The target is a RanBP2-type domain-containing protein from Fusarium, possibly a single domain of it.

Target sequence: MSEMEGVVATQAVVAMDITEPDPHESRDENKPAFDIKKPKPTIQIRDNLLYWKCNQTLHDGSVCGSYNELDFKQCKDCKSRRGIGDDGTDAYGTKIAKIVFVNNKNGEELWQYASEE

Starting nanobody, numbered sequentially along its chain: QVQLQESGGGLEQPGGSLRLSCATSGVITSRSPRGWYRQAPGKQRELVATFYRISRIRYADFVEGRFTISRDNAKNTVYLQMNGLRPEDTAVYYCHAVLLDRELNKFIHYWGQGTQVTVSS

Every structure and change in binding described here is a computed prediction, not a measurement.

The nanobody's R31 (CDR1) and Y52 (CDR2) only graze the target, R31 at L50, E69 and A91, and Y52 at D47, N48, L50, A91 and Y92. Is R31→N with Y52→E a predicted upgrade over the starting design? Yes, and this mutant becomes the reference, the design that receives the next swaps. N31 packs against target L50, E52 against Y92, and binder R56 gains contact with N48. The smaller side chains may fit more closely, though neither swap can take sole credit.

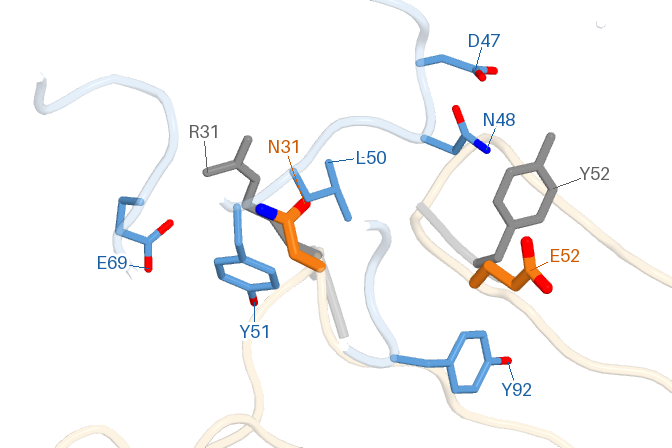
R31→N and Y52→E, with old side chains gray, new ones orange and target D47, N48, L50, Y51, E69 and Y92 blue. In every panel, a dashed line is a polar contact in that particular model; the discussion ignores those that don't recur across predictions.

In CDR3, N105 hydrogen-bonds to the backbone of target G65 and Y67 and rests on S66 and Y67, while F107 contacts Y51, Y67, A91, Y92 and G93. Is the target predicted to be bound less tightly after N105→E and F107→M? Yes, far less tightly. No reliable binding arrangement emerges, perhaps because an amide and an aromatic anchor disappear together.

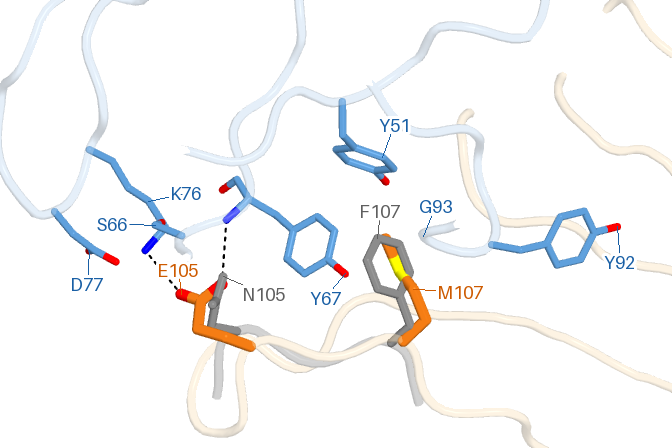
N105→E and F107→M near target Y51, S66, Y67, Y92 and G93.

Binder P33 (CDR1) lies against target A91 and Y92, and T50 (CDR2) brushes Y92. Do P33→E and T50→S reduce the predicted hold? Yes, the hold is reduced. E33 keeps only Y92, while S50 still brushes it. Binder R56 loses its salt bridge to target D47, and binder N105 its packing on Y67. A charge may sit poorly here, but either swap could be responsible.

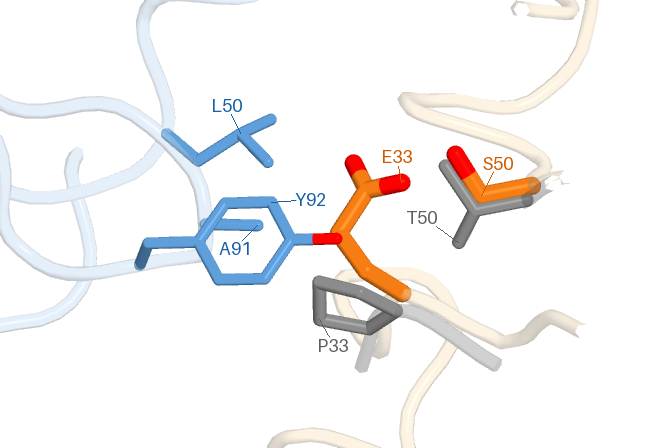
P33→E and T50→S beside target L50, A91 and Y92.

The reference's N31 rests on target L50 and its E52 on Y92. In predicted binding, is N31→V with E52→F an improvement or a regression? A large regression. The nanobody shifts, V31 only skims target L50, Y51 and A91, and F52 hardly reaches A91. Greater hydrophobicity seems of little use without a matching shape.

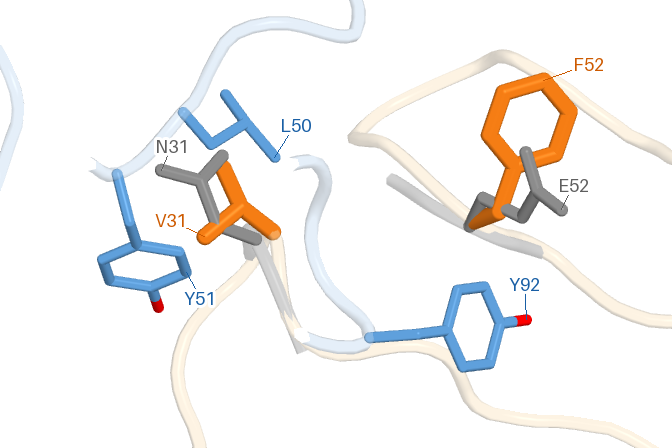
N31→V and E52→F near target L50, Y51 and Y92, with the old binder overlaid on the new pose.

Binder F107 nestles among target Y51, Y67, A91, Y92 and G93. Is F107→Y a predicted upgrade? No, it's a steep downgrade. Y107 touches the same residues, so the contacts don't explain the loss. Possibly the added hydroxyl is crowded, or buried without a hydrogen-bond partner.

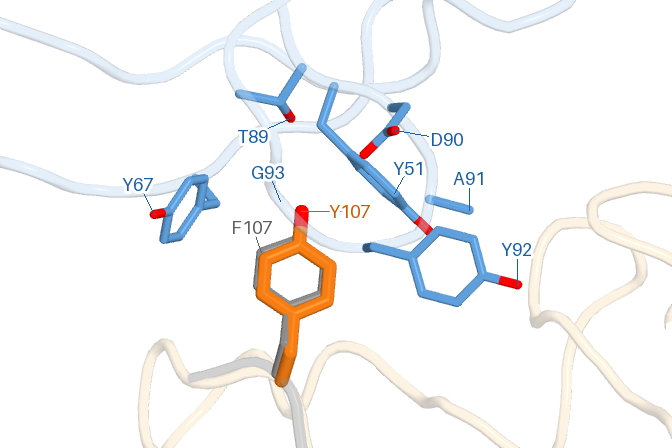
F107→Y among target Y51, Y67, T89, D90, A91, Y92 and G93.

Binder T50 makes only glancing contact with target Y92. Will modelled binding be less tight after T50→G? Yes, less tight. G50 has no stable target contact, and binder R53 and R102 stop packing on target D47 and K76, respectively. Threonine may help indirectly by supporting the nanobody's binding surface, which flexible glycine would do poorly.

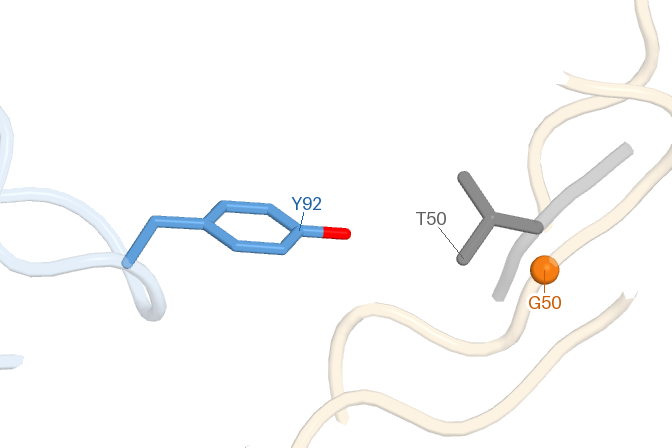
T50→G beside target Y92.

The ring of binder F107 spans target Y51, Y67 and A91 through G93. Does F107→M alone loosen the predicted hold? Yes, greatly. M107 loses A91, the nanobody moves, and binder N105 no longer packs on Y67, although binder N31 gains a hydrogen bond to target E69. A flexible chain probably cannot replace a flat ring among these tyrosines.

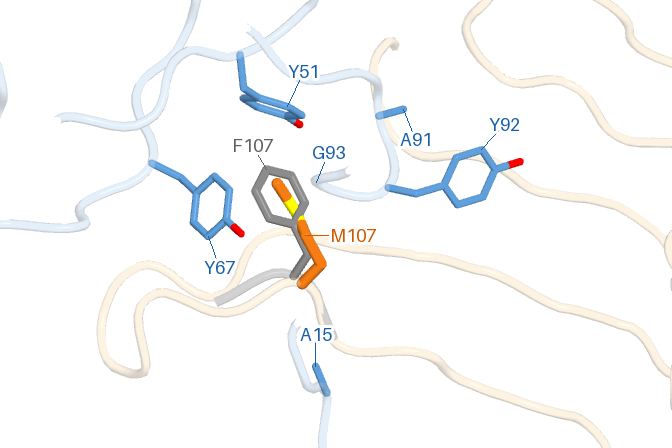
F107→M near target Y51, Y67, A91, Y92 and G93, with the old binder overlaid on the new pose.

L100, in CDR3, leans on target Y51 and Y67. Is L100→V a computed improvement or regression? A large regression. V100 still meets both rings, but the salt bridge from binder R56 to target D47 disappears. The shorter side chain may fill the space less snugly.

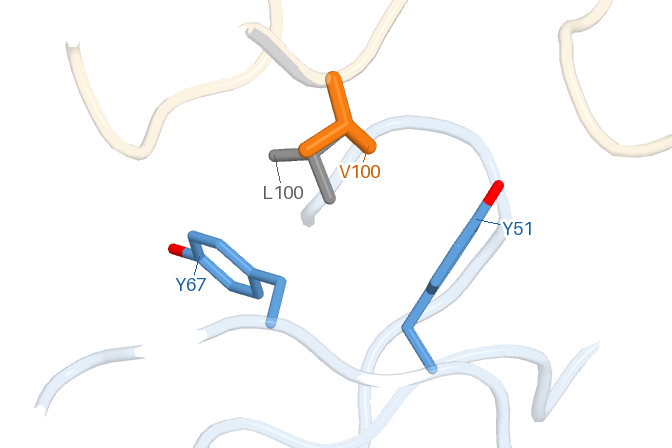
L100→V beside target Y51 and Y67, with the old binder overlaid on the new pose.

Binder V98 (CDR3) touches target Y92, and L100 touches Y51 and Y67. Is V98→E with L100→F a predicted upgrade? No, it's a severe downgrade. The mutant has no dependable placement on the target. A buried charge, an oversized ring or both could be the cause.

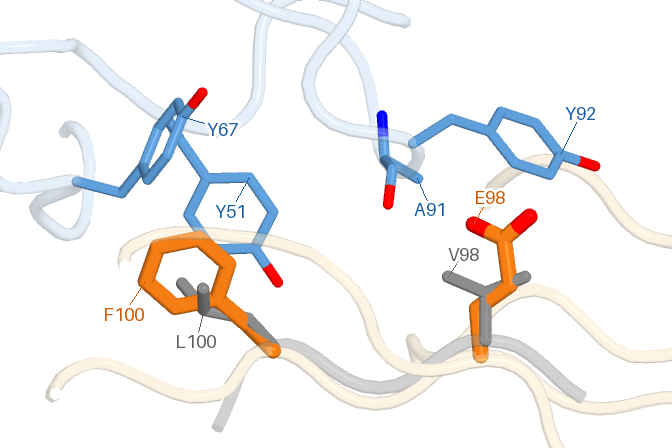
V98→E and L100→F near target Y51, Y67, A91 and Y92, overlaid on the reference's pose.

Binder L100 bridges target Y51 and Y67. Should we expect looser binding after L100→A? Yes, far looser. A100 reaches only Y51, binder N105 loses its hydrogen bond to G65 and its packing on Y67, and binder R56 loses its salt bridge. Together with the valine result, this suggests that leucine's length helps seat the loop.

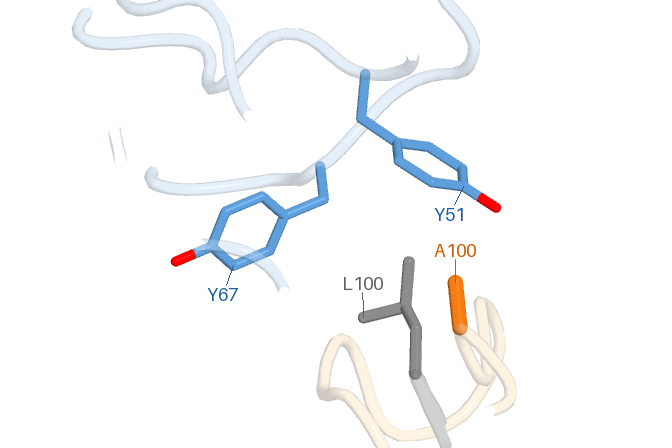
L100→A beside target Y51 and Y67.

Binder P33 and F107 both touch target A91 and Y92, with F107 also covering Y51, Y67 and G93. Do P33→E and F107→L reduce the predicted hold? Yes, sharply. E33 keeps proline's partners, but L107 retains only Y51 and Y67. New hydrogen bonds from binder N31 to Y51 and binder T50 to Y92 come with lost packing at binder N31, E52 and R102. The missing ring is a likely contributor, though its effect is not isolated.

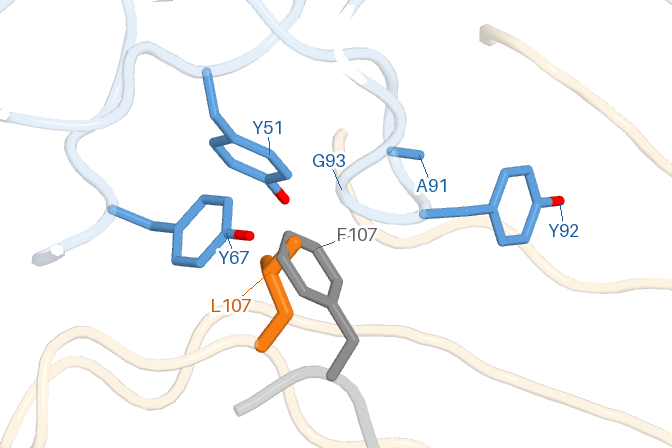
F107→L among target Y51, Y67, A91, Y92 and G93.

Binder P33 sits against target A91 and Y92. Does P33→H come out as a predicted improvement or regression? A large regression. H33 keeps both contacts and hydrogen-bonds to Y92, which also gains binder Y37 and H109 as partners. However, binder N31, E52 and R56 lose their packing on target L50, Y92 and N48, respectively. The larger ring may push its neighbors out of place.

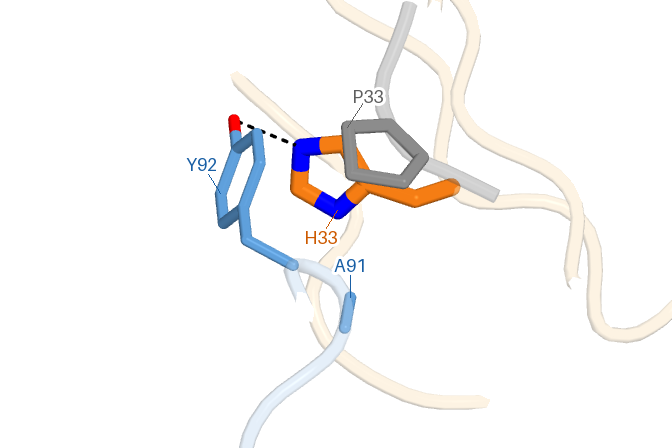
P33→H beside target A91 and Y92.

Binder E52 rests on target Y92. In the reference, R102 (CDR3) forms a salt bridge with target E69 and hydrogen bonds with Y67 and K76, while lying against K76's like charge. Is E52→Y with R102→S a predicted upgrade? No, it's a sideways move. Y52 only grazes target N48, L50, A91 and Y92, and S102 hardly touches K76. Relief from charge repulsion may offset the lost contacts, or the two swaps may cancel.

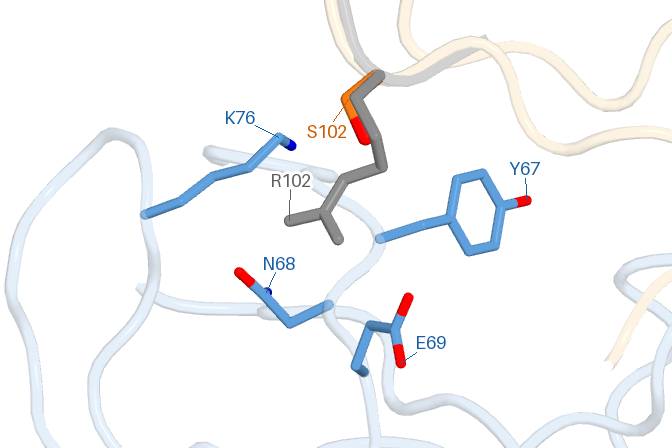
R102→S near target Y67, N68, E69 and K76.

Binder N105 hydrogen-bonds to the backbone of target G65 and Y67 and packs on S66 and Y67. Is the target predicted to be bound less tightly after N105→V? Yes, less tightly. V105 keeps only the packing on Y67. Elsewhere, binder N31 loses target L50, and binder R53 trades a hydrogen bond to D47 for a salt bridge. The likely cost is that valine's side chain cannot hydrogen-bond to the target strand.

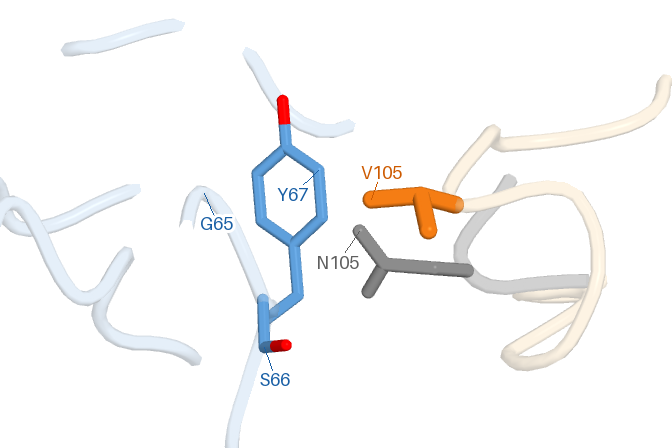
N105→V beside target G65, S66 and Y67.

Binder E52 lies against target Y92. Does E52→K weaken the modelled hold? Yes, drastically. No convincing complex forms, so there are no contacts to explain why. A long, positive side chain may be unwelcome here, perhaps because CDR2 already carries several arginines.

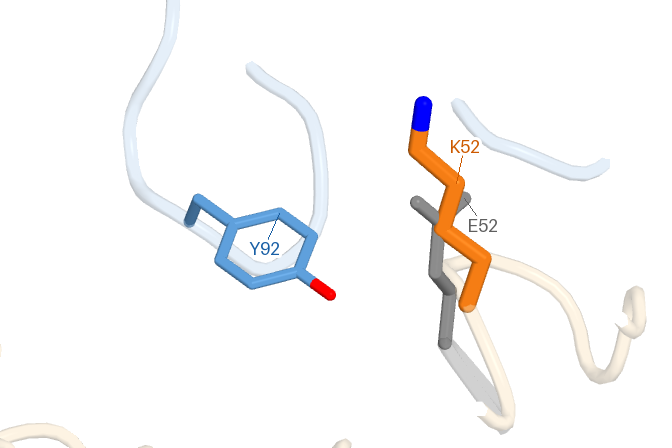
E52→K near target Y92, overlaid on the reference's pose.

Binder P33 contacts target A91 and Y92, while L100 contacts Y51 and Y67. In predicted binding, is P33→I with L100→V an improvement or a regression? A large regression, with no trustworthy docked arrangement. L100→V is already very costly alone, so this says little about isoleucine beyond its failure to compensate.

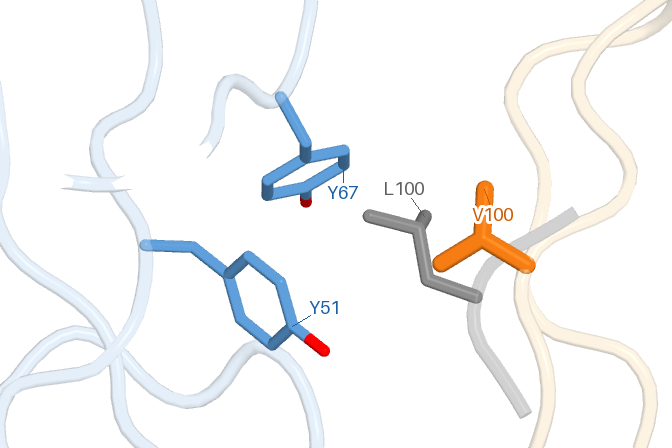
L100→V near target Y51 and Y67, overlaid on the reference's pose.

The ring of binder P33 meets target A91 and Y92. Is P33→A a predicted upgrade? Yes, and this mutant becomes the reference. A33 packs only on Y92, while binder N31 gains contact with target Y51. A small side chain free of proline's backbone constraint may let CDR1 settle closer, consistent with histidine's poor showing.

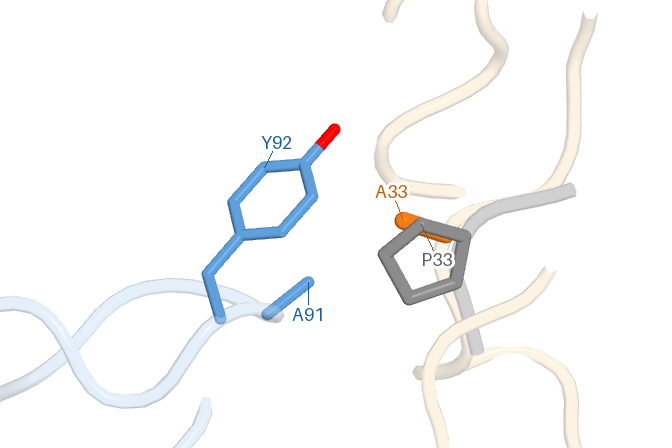
P33→A beside target A91 and Y92.

I54 and S55, in CDR2, have no lasting contact with the target. Will predicted binding be less tight after I54→R and S55→D? No, about equally tight, and the reference stays. Neither new residue engages the target, so their charges probably remain in solvent.

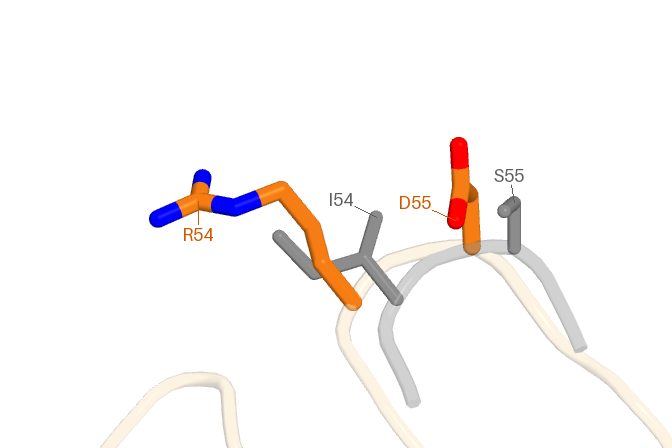
I54→R and S55→D, with no target residue near enough to draw.

Binder S32 (CDR1) has no consistent target contact, and R53 (CDR2) now rests on target L50. Do S32→A and R53→G reduce the predicted hold? No, the hold becomes firmer, and both swaps are kept. A32 brushes target A91, while G53 skims L50 and A91. These faint contacts do not explain the gain or show which swap matters, though shedding a bulky arginine may ease the fit.

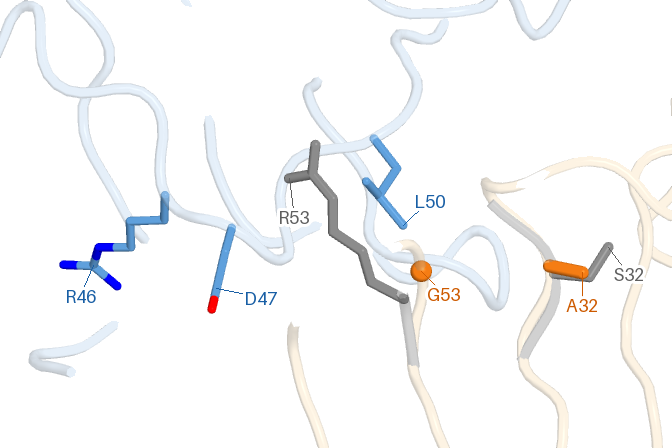
S32→A and R53→G near target R46, D47 and L50.

This last mutant is the best overall. It carries R31→N, S32→A, P33→A, Y52→E and R53→G, has a confidently modelled interface, and is predicted to bind far better than the starting nanobody.

Final sequence: QVQLQESGGGLEQPGGSLRLSCATSGVITSNAARGWYRQAPGKQRELVATFEGISRIRYADFVEGRFTISRDNAKNTVYLQMNGLRPEDTAVYYCHAVLLDRELNKFIHYWGQGTQVTVSS

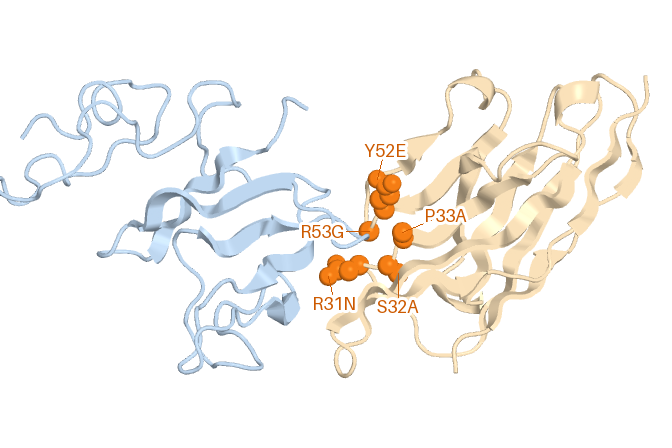
The final complex, with the target pale blue, the binder pale orange and side chains that differ from the start as orange spheres.

The predictions favor a binder that fits closely against the target's three tyrosines, Y51, Y67 and Y92. In CDR3, that means phenylalanine at 107 to meet all three, leucine at 100 to span Y51 and Y67, and asparagine at 105 to hydrogen-bond to the backbone of G65 and Y67. Binder V98 adds nonpolar contact with Y92, and binder R56 pairs with target D47, though neither is tested alone.

In CDR1 and CDR2, the predictions favor compact side chains, most clearly alanine at 33, along with a retained T50. Binder N31 against target L50 and Y51, E52 hydrogen-bonded to Y92, A32 and G53 are favored too, but they arrive in pairs. Binder positions 54, 55 and perhaps 102 appear tolerant. The swaps to avoid are tyrosine or methionine at 107, shorter side chains at 100, valine at 105, histidine at 33, glycine at 50 and lysine at 52.